User: The target is a SnoaL-like protein from Ilumatobacter fluminis: MGDDTTTIDAAELDARCARFFQYSAAHAWDALANLCSPDTVFAQNGHDTDLAGLLAMVDGLTSSGIEYSYSNVRRVVAPEARTVVEQHHVILRRGDGVEATPDACIVMQFDEDGAITRVEEYLDTAALAPLFA
The starting design is an 85-residue minibinder: GLDLELMKESPKKGGGHVFLQLLMLYQFGDEEQREAMKKELRENKKALTEEKAKKVYENAIKYTKAANSPYAEDIIKLLDEVFGS

This is the structural model for those sequences.
């Protein structure tokens, strides 16, 4: 079997996951893309898309006057599987003060060089309804 | 509701706004709510210049395709029905 010299330090995987969401909240999309492989899959509730699809969703939020950030962050790192699981609340706030805080669980996968290859989000979309009523 | 003033001021941003409203409506709404949104969008189209209406439509289509959601086909069909393209 191959050697395990490709095992990336758990602290580095943790840090890369944290940077991904920091860049997302800051709309630092070039920096976010540099964390990702060219073929990264972004999934939400079982539906796969790519970086362009993620950006389209963010542009929709921005165009609708909705800002977002993350809170209550917890992570579990499985370095031998090159996987990070992050749980957080997404805080979404519309300019008129309407707010939604859906729970999310994200499974993030990395290649042997530490580039993100998959960001799989499970989000309580029913919690978003007040923003679009 | 739809933001008509946004569509007038920035048809590109208006297209993104329309895309998101339709996406959320297919996720959370029923047929009656979708028909009401279609009617509102038709009325908003009438309040836009032909050029701005075309830009709103084109950008809403662009965002819908880029997002590749499970509702993309339904959203495109609704947009085509309203804008006549």
């Amino acid at each position: 079997m191959g050697d395990d010299t490709t095992t990336i330090d758990a602290a580095e995987l943790d840090a890369r996951c944290a940077r991904f969401f920091q860049y997302s909240a800051a709309h630092a999309w070039d920096a976010l893309a540099n964390l990702c492989s060219p073929d990264t899959v972004f999934a939400q509730n079982g539906h796969d898309t790519d970086l362009a699809g993620l950006l389209a969703m963010v542009d929709g939020l921005t165009s609708s006057g909705i800002e977002y950030s993350y809170s209550n962050v917890r992570r579990v790192v499985a370095p031998e599987a090159r996987t990070v699981v992050e749980q957080h609340h997404v805080i979404l706030r519309r300019g008129d003060g309407v707010e939604a805080t859906p729970d999310a669980c994200i499974v993030m996968q990395f290649d042997e060089d530490g580039a993100i290859t998959r960001v799989e989000e499970y989000l309580d979309t029913a919690a978003l309804a007040p923003l679009f009523a | 509701g739809l933001d008509l003033e946004l569509m007038k001021e920035s048809p590109k941003k208006g297209g993104g706004h329309v895309f998101l409203q339709l996406l959320m409506l297919y996720q959370f709404g029923d047929e009656e709510q979708r028909e009401a949104m279609k009617k509102e969008l038709r009325e908003n189209k009438k309040a836009l210049t032909e050029e701005k209406a075309k830009k709103v439509y084109e950008n809403a289509i662009k965002y819908t395709k880029a997002a590749n959601s499970p509702y993309a086909e339904d959203i495109i069909k609704l947009l085509d029905e309203v804008f006549g393209s």
How does it sit?

Model: The structures and binding effects here are all computed, not measured. In binder helix 2, His17 hydrogen-bonds to target Ser64, while Phe19, Leu20, Leu23 and Met24 cover a greasy patch around target Met57, Leu61 and Phe132. Binder Phe28 rests on the target helix carrying Thr125. In binder helix 4, Tyr63 lies against target Ala56 and Asp59, and the backbone of Ala67 bonds to Thr49 on a target strand.

User: Does S10D/Q27M/F28L impair binding?

Model: No, predicted binding improves greatly. Binder Met27 settles against target Thr125, which glutamine only grazed. Leu28 keeps target Thr125 and Leu128 but gives up Ala126 and Ala129, and loop position 10 stays clear of the target. Flexible aliphatic side chains may fit this helix better, though no replacement can be credited alone. This design becomes the parent, the base for further replacements.

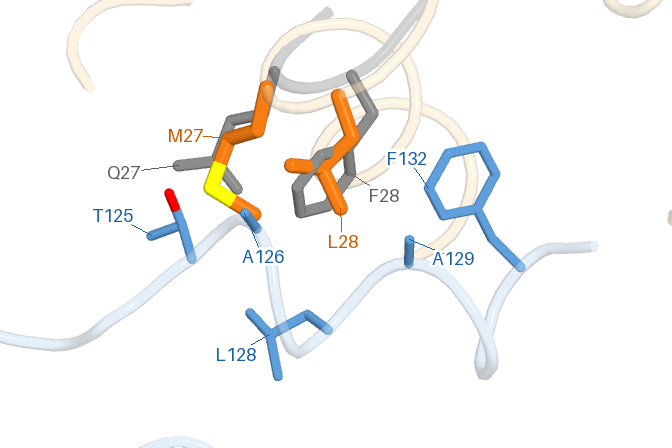
F28L and Q27M near target Thr125 and Leu128, with old side chains gray, new ones orange and target residues blue. The close-ups each come from a single predicted structure, whose polar contacts are dashed; only those that persist from model to model count as bonds in the text.

User: Is the binder improved by A67Y?

Model: It appears so in the predictions. Binder Tyr67 keeps alanine's backbone bond to target Thr49, adds hydrogen bonds to Gln44 and His47, and fits against His47, Thr49, Gly53 and Met57. It probably fills space between the target's strand and helix. Binder Leu20 also takes over Met57 from Phe19 and Leu23. Tyr67 is carried forward.

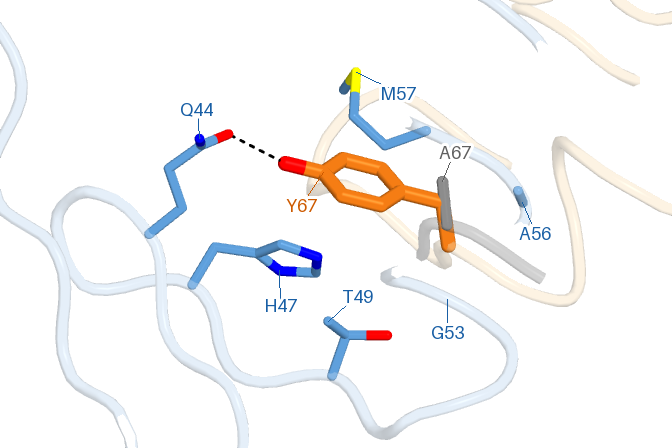
A67Y among target Gln44, His47, Thr49 and Met57.

User: Does L20F leave affinity intact?

Model: Yes, predicted affinity is intact. Like leucine, binder Phe20 covers target Met57, Gly60 and Leu61, but it trades Phe132 for Ser64 and Ile66. The patch seems to accept either hydrophobic shape. The parent keeps leucine.

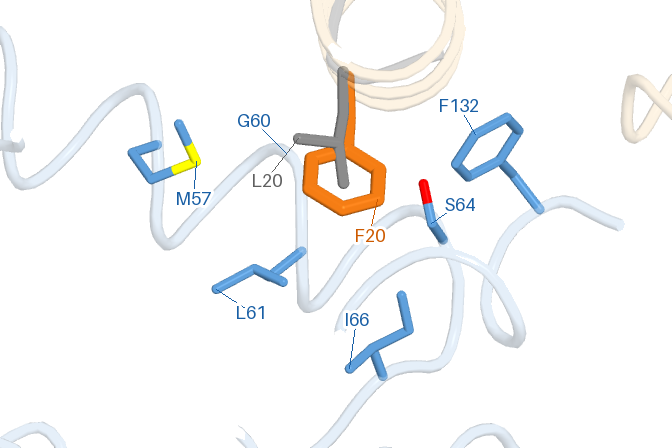
L20F beside target Met57, Leu61, Ile66 and Phe132.

User: After A66G, does binding go down?

Model: Yes, it is predicted to go down. Binder Ala66 nestles against target Ala52 and bonds to Thr49 through its backbone, whereas glycine only skims the surface. Losing the methyl group probably costs packing and loosens helix 4. Alanine stays.

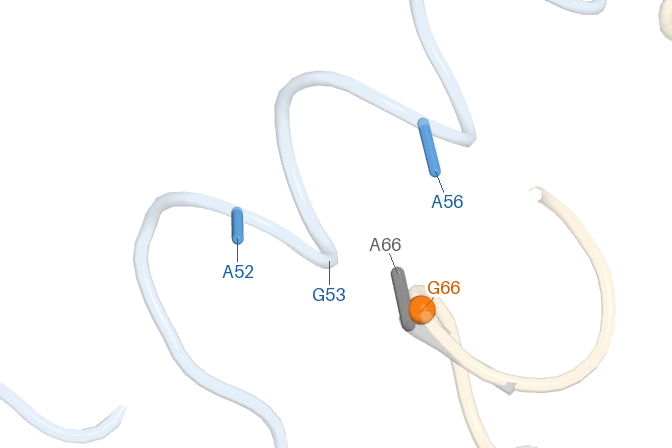
A66G opposite target Ala52, Gly53 and Ala56.

User: Does Q21I impair binding?

Model: No, modelled binding is left intact. Glutamine and isoleucine at this helix 2 position both lean on target Phe132, so extra hydrophobicity apparently adds little. The parent is unchanged.

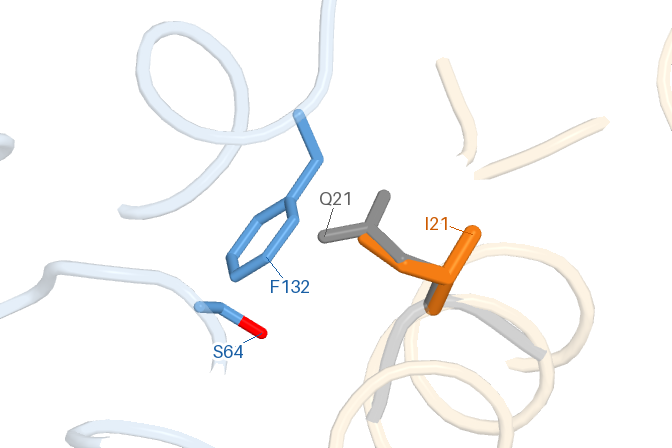
Q21I near target Ser64 and Phe132.

User: Is the binder improved by L23A/Y63F/Y67F?

Model: It appears not; predicted binding worsens sharply. Without their hydroxyls, binder Phe63 and Phe67 lose the hydrogen bonds to target Asp59 and Gln44, respectively. Ala23 gives up leucine's faint touch on target Met57. The cost could lie in those bonds or in the binder's own packing, and the design is dropped.

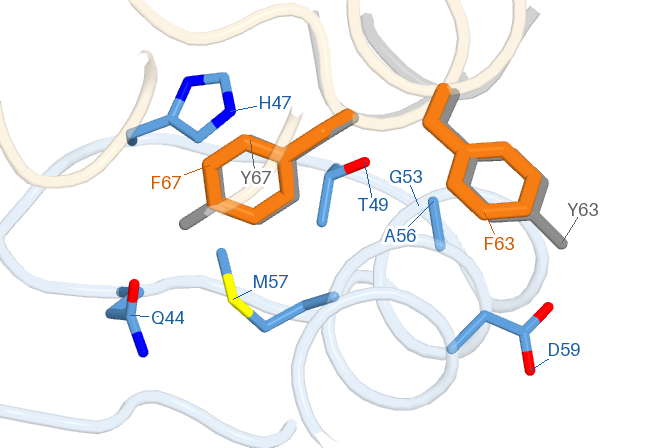
Y67F and Y63F with target Gln44, Met57 and Asp59.

User: Does L6I/L20A/S69N leave affinity intact?

Model: No, computed affinity drops steeply. Binder Ala20 reaches only target Gly60, abandoning Met57, Leu61 and Phe132. Positions 6, in helix 1, and 69, in a loop, are marginal before and after. A hollow over the hydrophobic patch is the likeliest cause, though it is not isolated. The parent stands.

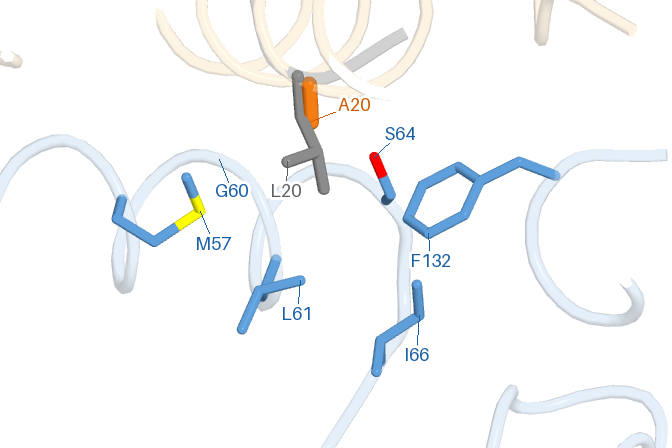
L20A facing target Met57, Gly60, Leu61 and Phe132.

User: With G16A/Y63K, does binding go down?

Model: No, the prediction goes up instead. Binder Lys63 keeps tyrosine's packing against target Ala56 and Asp59 and turns the hydrogen bond with Asp59 into a salt bridge. Ala16 also meets Asp59, where glycine hardly reached the target, and binder Gln21 gains a bond to target Ser64. Charge pairing and a steadier helix 2 may both help. This is the new parent.

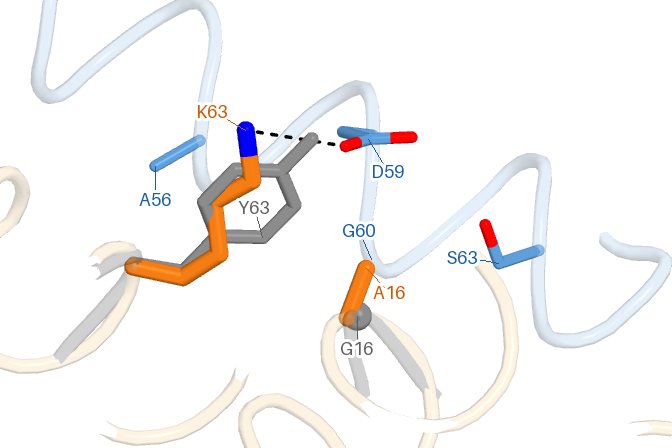
Y63K and G16A around target Ala56 and Asp59.

User: Does Y67L impair binding?

Model: No, predicted binding holds. Binder Leu67 loses target Gln44 and His47 but retains Gly53, Met57 and the backbone bond to Thr49. That suggests filling this space matters more than tyrosine's hydroxyl, and makes that group's loss a doubtful explanation for L23A/Y63F/Y67F. The parent keeps tyrosine.

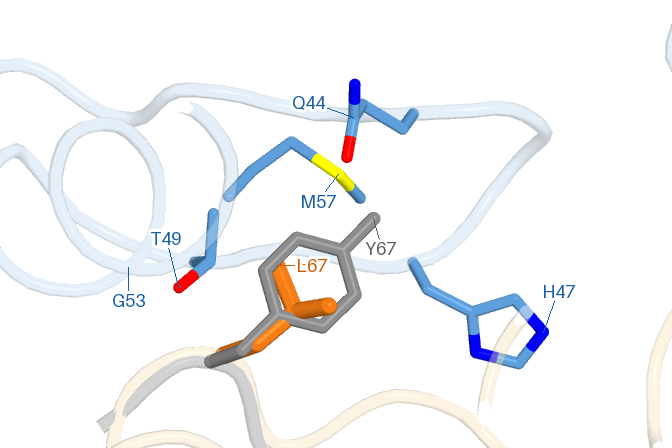
Y67L among target Gln44, His47, Gly53 and Met57.

User: Is the binder improved by A16H/H17S/L20M?

Model: It appears not; modelled binding worsens. All three helix 2 positions keep their target partners, so their contacts don't explain it. Elsewhere, binder Leu6, Gln21 and Met24 lose target Ser63, Ser64 and Met57, respectively, perhaps reflecting a small shift in seating. Nothing is kept.

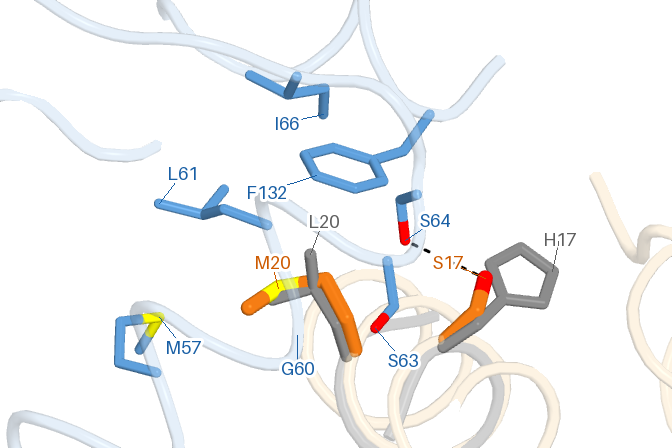
L20M and H17S near target Met57, Leu61, Ser63 and Ser64.

User: Does H17N/F19Y/S69K leave affinity intact?

Model: No, predicted affinity falls a long way. Binder Asn17 still bonds to target Ser64 but lacks histidine's packing on Ser63. Tyr19 meets target Ala56 as phenylalanine does, and Lys69 makes no lasting contact. Binder Leu20 also slips off target Met57. Helix 2 may sit less snugly, but the culprit is unclear. The parent remains.

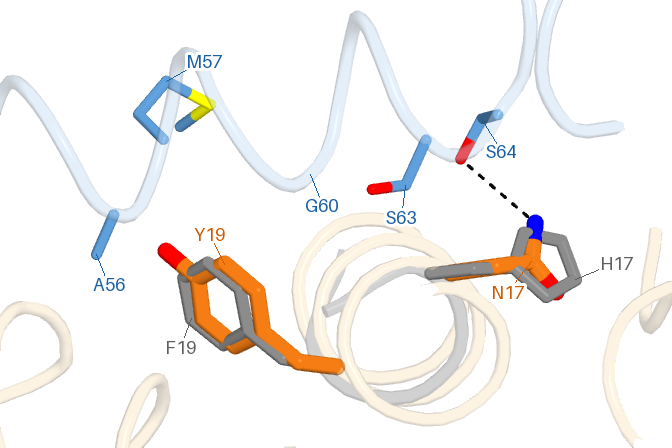
H17N and F19Y beside target Ala56, Ser63 and Ser64.

User: After Q21R/L28I, does binding go down?

Model: No, it is predicted to stay level. Binder Arg21 still leans on target Phe132 and bonds to its backbone instead of to Ser64. Ile28 keeps target Thr125 and Leu128 and adds Ala129. These look like even exchanges, and neither is adopted.

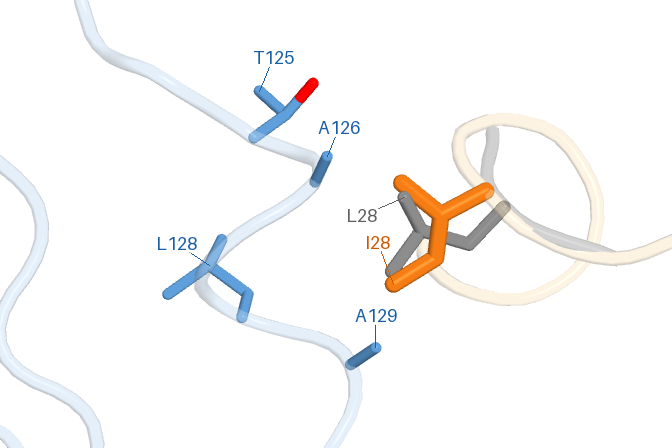
L28I against target Thr125, Leu128 and Ala129.

User: Does K13R/A16V/N68S impair binding?

Model: Yes, predicted binding is impaired. Binder Arg13 and Val16 gain packing on target Ser63, but Ser68, in the loop after helix 4, loses asparagine's backbone bond to target His47. That loss, or valine's poor fit in helices, may outweigh the gains. The design is set aside.

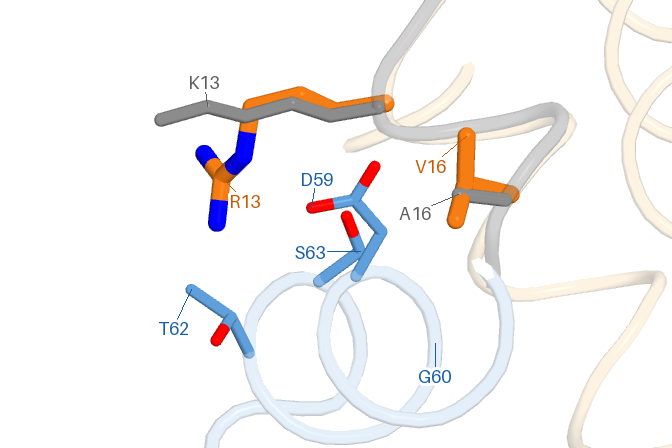
A16V and K13R near target Asp59 and Ser63.

User: Is the binder improved by A16N?

Model: It appears not; the prediction hardly changes. Binder Asn16 keeps target Asp59 and adds a hydrogen bond to Ser63, while binder Gln21 loses target Ser64 and Phe132. The changes may cancel, and alanine stays.

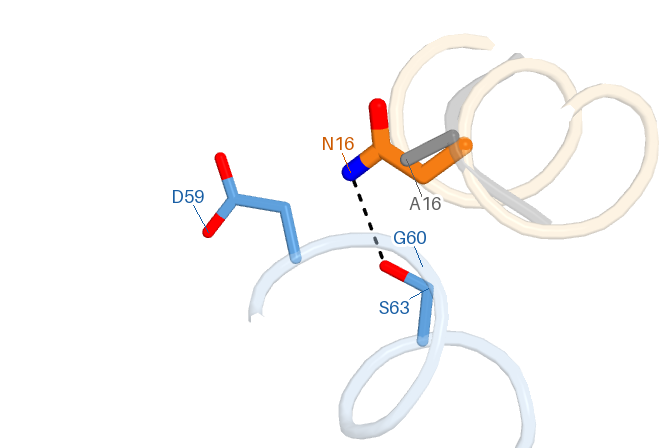
A16N with target Asp59, Gly60 and Ser63.

User: Does F19Y/A66L leave affinity intact?

Model: No, predicted affinity drops heavily. No reliable bound arrangement emerges, so the new contacts are unknown. In the parent, binder Ala66 lies close enough to bond to target Thr49, and leucine may not fit. Tyr19 is also suspect, since both designs containing it fare badly. Neither is kept.

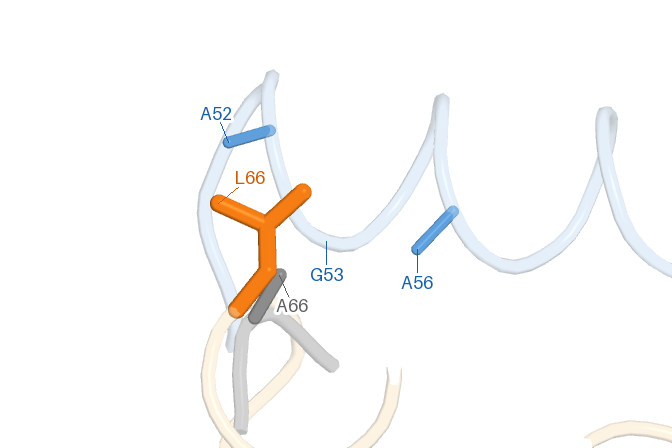
A66L laid onto the parent's pose, by target Ala52, Gly53 and Ala56.

User: With L20E/L28Q/K63R, does binding go down?

Model: Yes, modelled binding goes down. Binder Glu20 bonds to target Ser64 but leaves Met57 and Phe132. Gln28 swaps its packing on target Thr125 and Leu128 for a bond to Thr125's backbone and contact with Phe132. Arg63 preserves the salt bridge to target Asp59. Polar groups on greasy surfaces are the probable cost, and the parent stands.

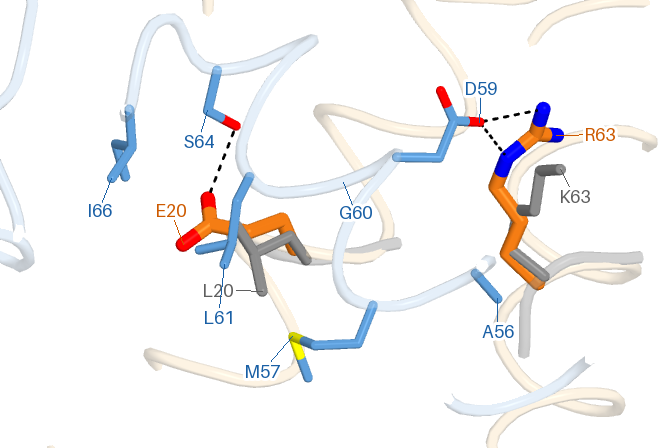
L20E and K63R near target Met57, Asp59, Leu61 and Ser64.

User: Does L20Y/M24F impair binding?

Model: Yes, predicted binding is badly impaired. Binder Tyr20 retains only target Gly60, and Phe24 keeps target Phe132 but loses Met57. Since phenylalanine alone is tolerated at 20, the hydroxyl or crowding between the two rings may displace helix 2. The design is rejected.

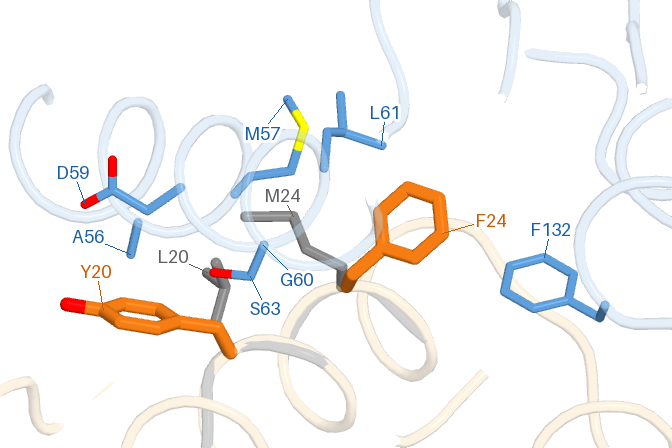
L20Y and M24F near target Met57, Gly60 and Phe132, with the parent laid onto the new pose.

User: Which design is best overall?

Model: The one carrying S10D/G16A/Q27M/F28L/Y63K/A67Y, which has a confidently modelled interface and is predicted to bind far better than the start: GLDLELMKEDPKKGGAHVFLQLLMLYMLGDEEQREAMKKELRENKKALTEEKAKKVYENAIKKTKAYNSPYAEDIIKLLDEVFGS

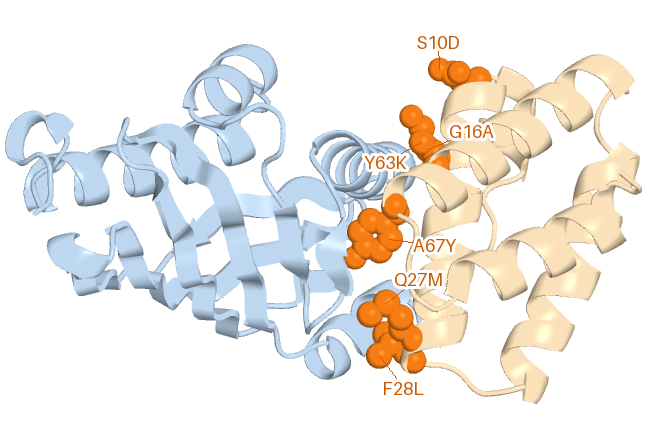
The final complex, with the target pale blue, the binder pale orange and side chains that differ from the start as orange spheres.

User: What does this target want from a binder?

Model: The predictions favor hydrophobic cover for target Met57, Leu61 and Phe132, from leucine or phenylalanine at binder position 20, supported by Met24. At binder 67 they favor tyrosine or leucine over target Gly53 and Met57, with backbone bonds from 66 to 68 holding the target strand at His47 and Thr49. Alanine is the best residue tried at 66.

With evidence only from combined replacements, they also favor lysine at binder 63 opposite target Asp59, and Met27 with leucine or isoleucine at 28 against the helix carrying target Thr125. Binder His17 and Phe19 look worth keeping, position 16 accepts alanine or asparagine, and position 21 is permissive.

They argue against glycine at binder 66 and, less directly, against leucine there, tyrosine at 19, and tiny, charged or hydroxyl-bearing side chains at 20. An extra hydrogen bond seems a poor trade for hydrophobic cover.